# Nanobody variants against an archaeal site-specific integrase

Our target is a site-specific integrase from Archaea: MRAKYVRLLEDPDVRRWFDNLAAKSIVTATVYLRTLGLYCELNGTDPKAILKFAKTKAFRDGFTDFIRRMERDGKAGSYLARFKKVLHRWLSYNGVNVKLKVNIRGESDTPRIAGERVQTRRSLTES

Our starting nanobody, numbered sequentially along the chain: QVQLVESGGGMVQPGGSLRLSCAASGFTFDGGALSWVRRAPGKGPEWVSTIALYTGLISYADSVKGRFTISRDNAKNTLYLQMNSLKPEDTALYYCARRLFASGIDDIEHWGQGTQVTVSS

Predicted complex (target, then binder):
Amino acid sequence: MRAKYVRLLEDPDVRRWFDNLAAKSIVTATVYLRTLGLYCELNGTDPKAILKFAKTKAFRDGFTDFIRRMERDGKAGSYLARFKKVLHRWLSYNGVNVKLKVNIRGESDTPRIAGERVQTRRSLTES
Amino acid sequence: QVQLVESGGGMVQPGGSLRLSCAASGFTFDGGALSWVRRAPGKGPEWVSTIALYTGLISYADSVKGRFTISRDNAKNTLYLQMNSLKPEDTALYYCARRLFASGIDDIEHWGQGTQVTVSS
Repeated sequence: MRAKYVRLLEDPDVRRWFDNLAAKSIVTATVYLRTLGLYCELNGTDPKAILKFAKTKAFRDGFTDFIRRMERDGKAGSYLARFKKVLHRWLSYNGVNVKLKVNIRGESDTPRIAGERVQTRRSLTES
Repeated sequence: QVQLVESGGGMVQPGGSLRLSCAASGFTFDGGALSWVRRAPGKGPEWVSTIALYTGLISYADSVKGRFTISRDNAKNTLYLQMNSLKPEDTALYYCARRLFASGIDDIEHWGQGTQVTVSS
């Protein structure tokens, strides 16, 4: 886990969210924390601001623009879908119900499934 | 190593303009944020403006909206603050600051030495 996003856990709301995820899977919680942190870094925001502005048009437009920029940078659709999933989980956990409606090319393509075989137990990747 | 060097400060009459520069080195403009922060006499640090380096998203403190403009030149690794319609209340030592996130003065990794702006008759 990259150490620079661990500092997000100093926010009690982030800590509670992380611990709740980690109760099911520390690997999932770690991936989600990294993804939330990277979103915040790249967009010049933080987890509290995401909650505060989530219902605004500016936030939704900003998320769409972010996805389009990363597509132009060559990022795969399944990778980009993780940002949408993680933001929804962060918002939902804190009682903010917003649906990010951006269409992501290749979101449904099977790289997740191909990279994680059906017989592979995901918890076994925990170290 | 990360270095931030501010310049462009000076004395100016109310209503005047100044352009501050921050020469940055030791990192690439591909993540994190750069901010302008100021410290007026007898006060703690006050956030002024931020630009996110990957997206280019910009934000301003309410006290400077419409008067100040943050910008950057990626080829020169330089951050700018155009300050128009200056008021005596804008008198402060102005710092360029690098941060991981756009909020919280306490999250600042690196500060420059600052450049003094004085607005007086």

Every structure and binding outcome you will meet here is computed rather than measured.

## Design 1: G32Y

We begin in CDR1 with G32Y. The starting nanobody has no reliable placement on the target, so we cannot say what G32 touches. Computed against that start, the change is negative for binding. The tyrosine variant cannot be placed either, leaving no contacts to explain the result.

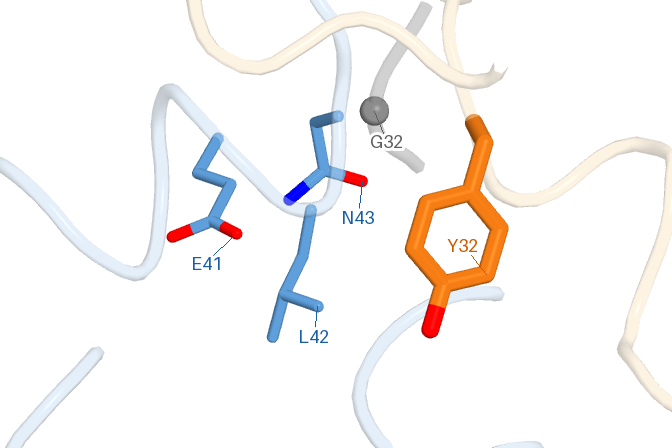
G32Y near target E41, L42 and N43, with the old binder laid onto the new pose; close-ups show the old side chain in gray, the new in orange and target residues in blue. The close-ups each come from a single predicted structure, whose polar contacts are dashed; the discussion ignores those that don't recur across predictions.

## Design 2: F101K

Next, F101K trades a CDR3 ring, whose partners are also uncertain, for a positive charge. This variant is predicted to lose affinity for the target. Its position remains unresolved, so the cause is unclear, and the start stays our parent sequence.

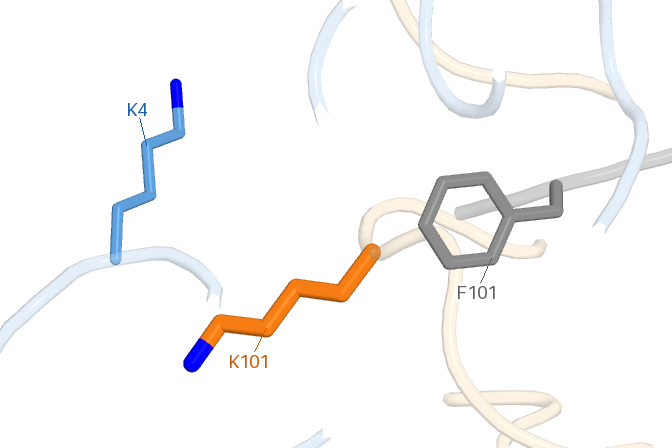
F101K near target K4, with the old binder laid onto the new pose.

## Design 3: L57I

In CDR2, L57I replaces a leucine to which we can assign no contacts. Swapping in isoleucine is expected to make the nanobody a far stronger binder. We now have a credible complex, with I57 resting against target N43. Isoleucine branches closer to the backbone, which may improve the fit or steady the loop. We carry L57I forward.

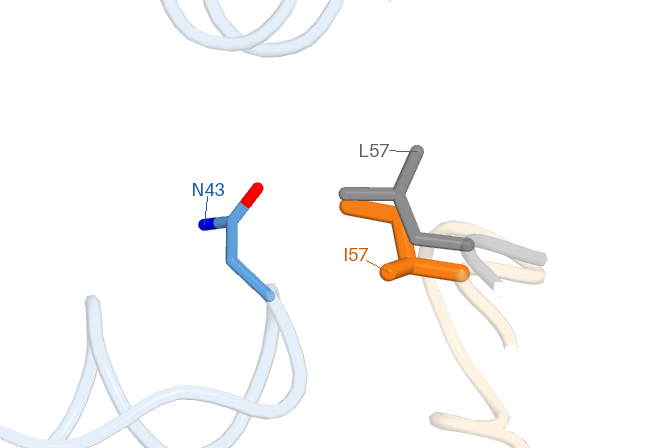
L57I beside target N43.

## Design 4: I57R

Staying here, I57R puts a long, charged side chain where isoleucine meets target N43. The mutant should, by prediction, bind less avidly than the parent sequence. Arginine still reaches N43, but the backbone of binder T55 exchanges a hydrogen bond to target R69 for one to the backbone of target L42. Perhaps the loop sits better with a compact isoleucine.

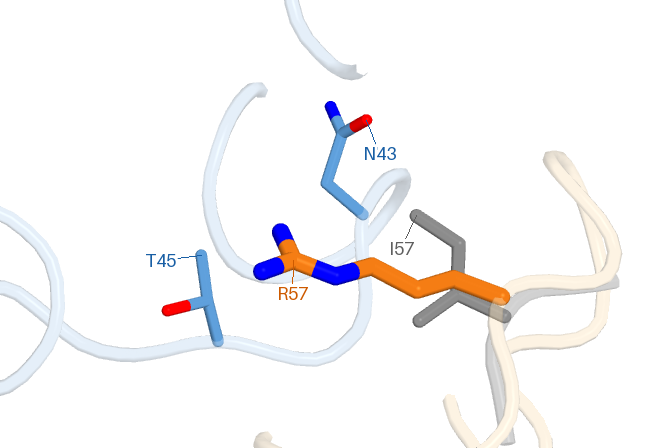
I57R with target N43 and T45.

## Design 5: F101V

Back in CDR3, F101V shrinks a residue that now lies against target Y5, L8, G37, C40 and E41. Compared with the parent sequence, the computed effect is strongly negative for binding. The nanobody no longer has a dependable placement. Valine is hydrophobic too, but probably too short to cover the surface that the ring spans.

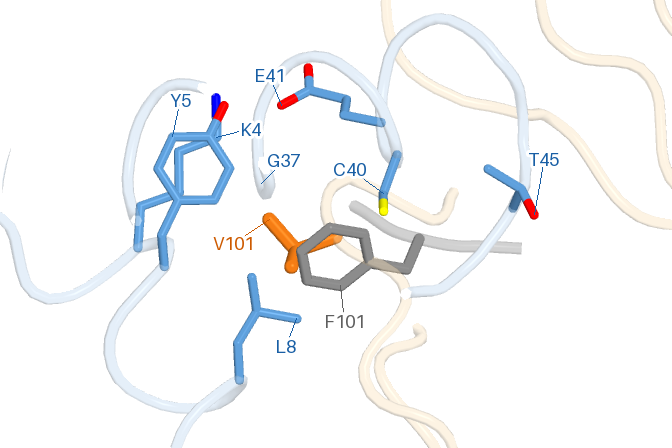
F101V among target K4, Y5, L8, G37, C40, E41 and T45.

## Design 6: Y54F

Y54F removes just a hydroxyl from CDR2. The tyrosine nestles among target L42, F66, R69, M70 and D73, and hydrogen-bonds to D73. The variant is predicted to lose a great deal of affinity, and its docking becomes uncertain. Since the ring remains, we can infer that the hydroxyl's bond to the target carboxylate matters.

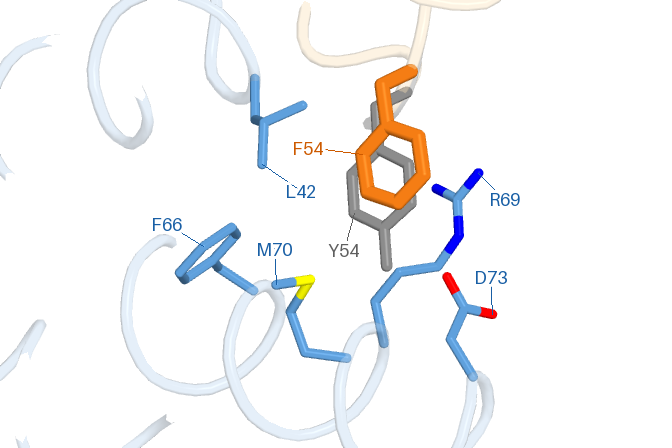
Y54F with target L42, F66, R69, M70 and D73.

## Design 7: Y54D

Y54D puts a short acid in place of that same tyrosine, with its contacts to target R69, D73 and their hydrophobic neighbors. Swapping in aspartate is expected to leave a far weaker binder. No trustworthy complex emerges. The ring's packing is presumably gone, and the new charge may repel target D73.

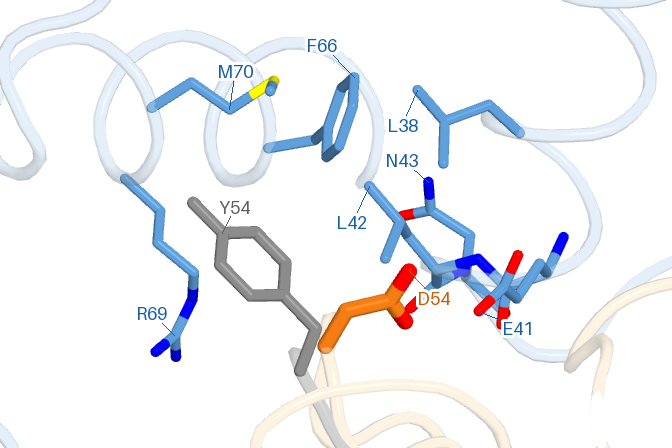
Y54D laid onto the earlier pose, near target L42, F66, R69 and M70.

## Design 8: R99S

Now consider R99S, at a CDR3 arginine that makes no consistent contact with the target. In the prediction, this mutant should bind far more avidly than the parent sequence. Serine has no lasting partner on the target either, so contacts don't explain the gain. Removing bulk or charge might help the loop settle. R99S joins L57I in the parent sequence.

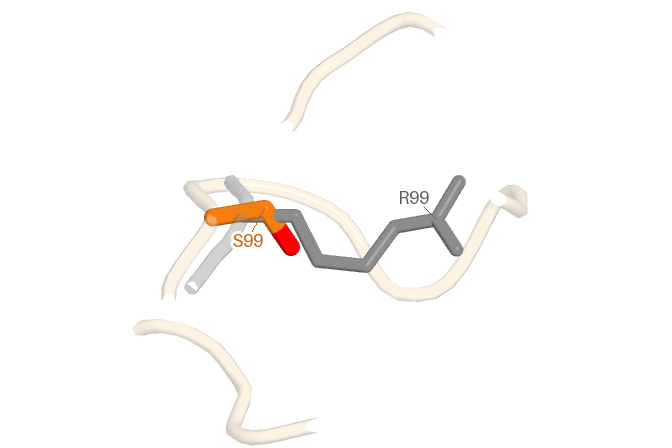
R99S, with no target residue close enough to be drawn.

## Design 9: T55W

T55W enlarges a CDR2 threonine that touches target L42 and N43 and hydrogen-bonds to the L42 backbone. Computed against the parent sequence, it is strongly negative for binding.

Tryptophan loses that bond and lies against target L42, F66, R69 and M70. Meanwhile, binder Y54 gives up its packing with F66 and R69 and its backbone hydrogen bond to R69. The new ring seems to compete with its neighbor, and an added contact between binder S103 and target D46 does not compensate.

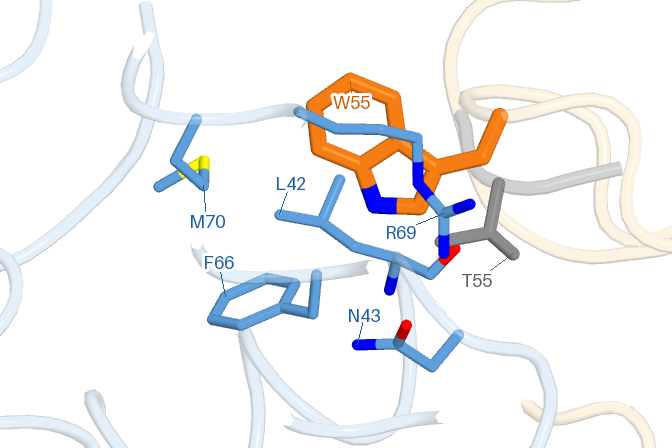
T55W with target L42, N43, F66, R69 and M70.

## Design 10: A33N

In CDR1, A33N adds an amide where alanine has no regular contact with the target. The variant is predicted to gain affinity. N33 hydrogen-bonds to the backbone of target E41, and binder A52 now meets target N43. Asparagine likely supplies the reach and polar group that alanine lacks. We keep A33N alongside L57I/R99S.

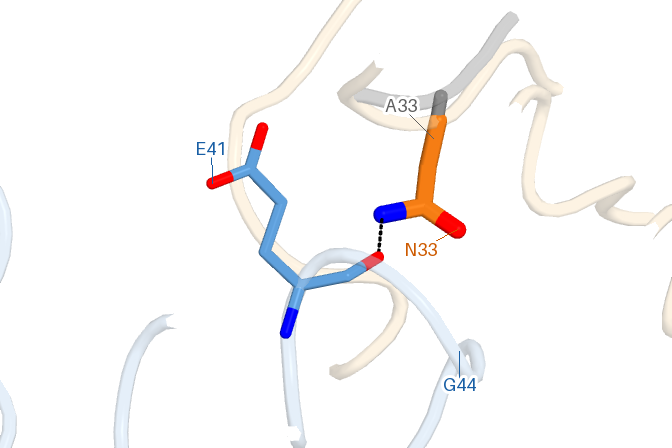
A33N beside target E41 and G44.

## Design 11: T55F

T55F replaces the threonine that, in this parent sequence, touches target N43 and bonds to the backbone of target L42. Swapping in phenylalanine is expected to leave a weaker binder.

F55 covers target L42, F66, R69 and M70, while binder Y54 loses its packing against F66, R69 and M70. Binder I57 gains contact with target R69, and binder A102 forms a backbone-to-backbone hydrogen bond with target T45. As with tryptophan, displacing Y54 and losing threonine's bond apparently outweigh the additions.

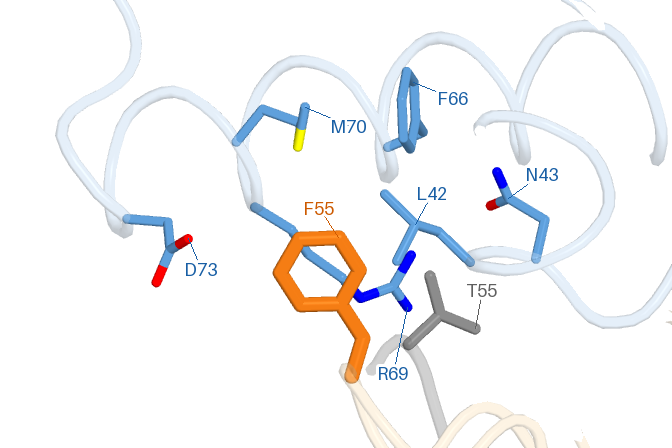
T55F with target L42, N43, F66, R69, M70 and D73.

## Design 12: S103E

S103E places an acid in CDR3, where serine only grazes target D46. As modelled, the mutant should bind less avidly than the parent sequence. Glutamate finds no stable partner on the target, possibly because the like charge of D46 pushes it away.

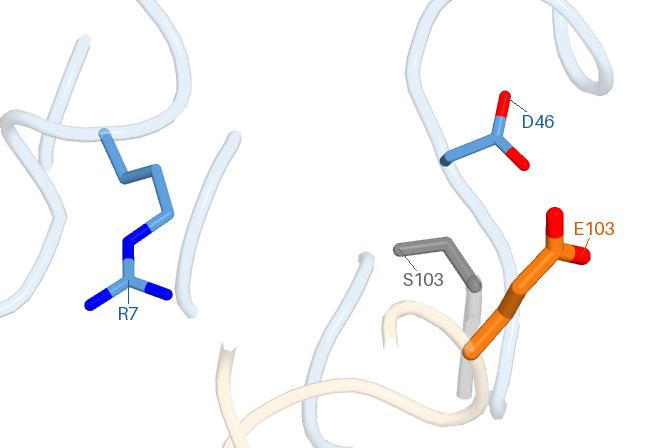
S103E near target R7 and D46.

## Design 13: Y54L

With Y54L, an aliphatic side chain replaces the ring lying among target L42, F66, R69, M70 and D73. Here the tyrosine bonds to D73 through its hydroxyl and to R69 through its backbone. The computed outcome is strongly negative for binding relative to the parent sequence, and the complex becomes ill-defined. As phenylalanine also suggests, hydrophobicity alone seems insufficient here.

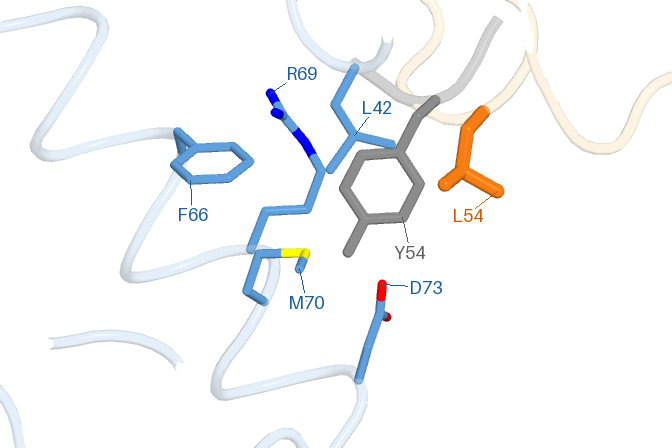
Y54L with target L42, F66, R69, M70 and D73.

## Design 14: N33F

N33F exchanges the CDR1 amide that bonds to the backbone of target E41 for an aromatic ring. This variant is predicted to lose much of its affinity, and we can no longer place it reliably. Phenylalanine cannot make that bond. Alanine cannot either, yet it allows a defined complex, so bulk is probably part of the problem.

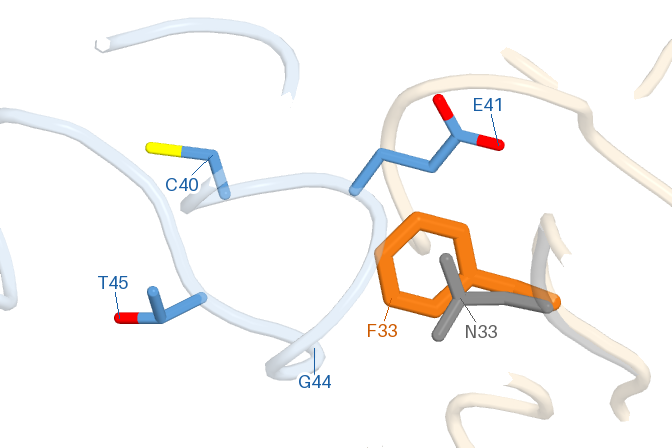
N33F laid onto the earlier pose, near target C40, E41, G44 and T45.

## Design 15: F101K

We now make F101K in the current parent sequence, where the ring contacts target Y5, L8, G37, C40 and E41. Swapping in lysine is expected to leave a far weaker binder. It has no convincing position on the target. Although target E41 offers an opposite charge, this patch appears to need a broad nonpolar face, which valine also lacks.

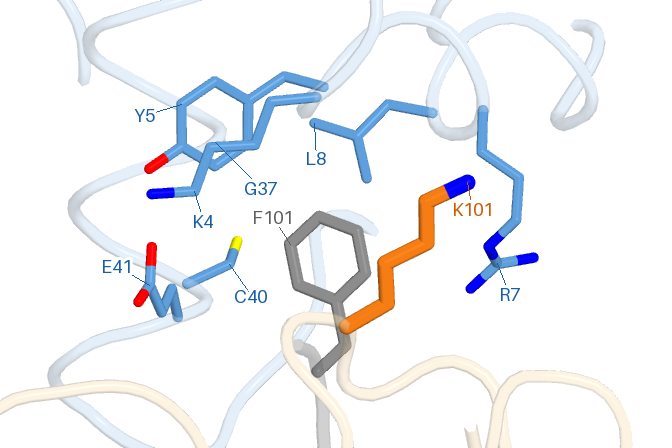
F101K laid onto the earlier pose, among target K4, Y5, R7, L8, G37, C40 and E41.

## Design 16: A102H

One step along CDR3, A102H enlarges an alanine that sits against target G44. The prediction is that this mutant should bind less avidly than the parent sequence. Histidine still touches G44, so the contacts offer no clear explanation. A methyl group may simply fit more easily against the target's backbone.

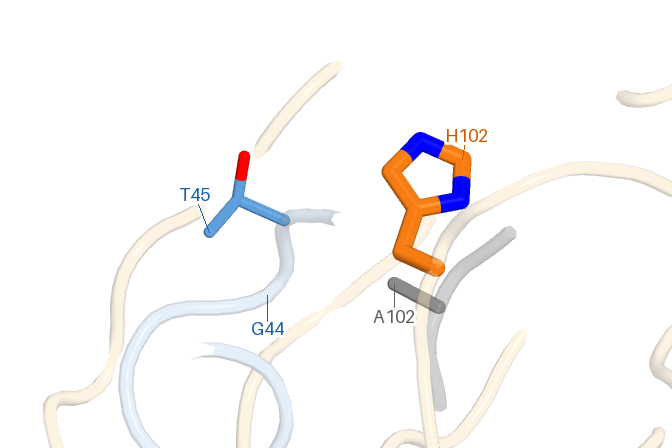
A102H beside target G44 and T45.

## Design 17: L100Q

L100Q puts a polar side chain in place of the CDR3 leucine that leans on target K4, Y5 and E41. Computed against the parent sequence, it is strongly negative for binding. Glutamine keeps those neighbors and even adds a hydrogen bond to the K4 backbone, so contacts alone don't account for the loss. Stripping water from its amide may cost more than the bond returns.

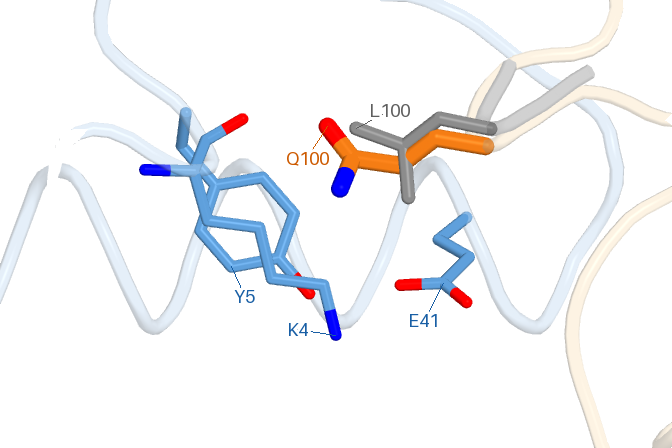
L100Q with target K4, Y5 and E41.

## The resulting sequence

Our best design overall is A33N/L57I/R99S, with a confidently modelled interface and far better predicted binding than the start.

Here is its sequence: QVQLVESGGGMVQPGGSLRLSCAASGFTFDGGNLSWVRRAPGKGPEWVSTIALYTGIISYADSVKGRFTISRDNAKNTLYLQMNSLKPEDTALYYCARSLFASGIDDIEHWGQGTQVTVSS

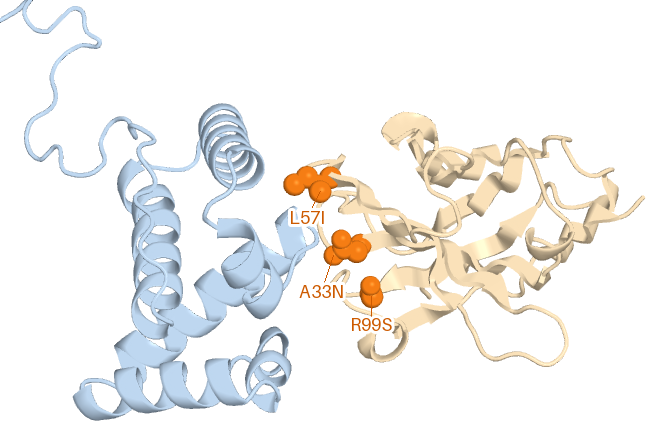
The whole complex, with the target in pale blue, the binder in pale orange and the A33N/L57I/R99S side chains as orange spheres.

## What this target wants from a binder

The predictions favor aromatic anchors at binder positions 54 and 101. At 54 they favor tyrosine, with its ring against target L42, F66, R69 and M70 and its hydroxyl bonded to target D73. At 101 they favor phenylalanine, spread across target Y5, L8, G37, C40 and E41, with the binder's nonpolar L100 beside it.

Around those anchors, compact side chains fare best. Binder N33 and T55 hydrogen-bond to the target backbone at E41 and L42, while binder I57 and A102 fit against target N43 and G44. Serine is preferred to arginine at binder position 99, despite making no steady contact. The model also shows binder D107 in a salt bridge with target R7, though no design tests it, and the backbone of binder G32 bonded to target E41.

The predictions argue against shrinking or charging either anchor, removing the Y54 hydroxyl, or making binder position 100 polar. They also disfavor rings at binder positions 32, 33, 55 and 102, leucine or arginine at 57, and glutamate at 103, near target D46.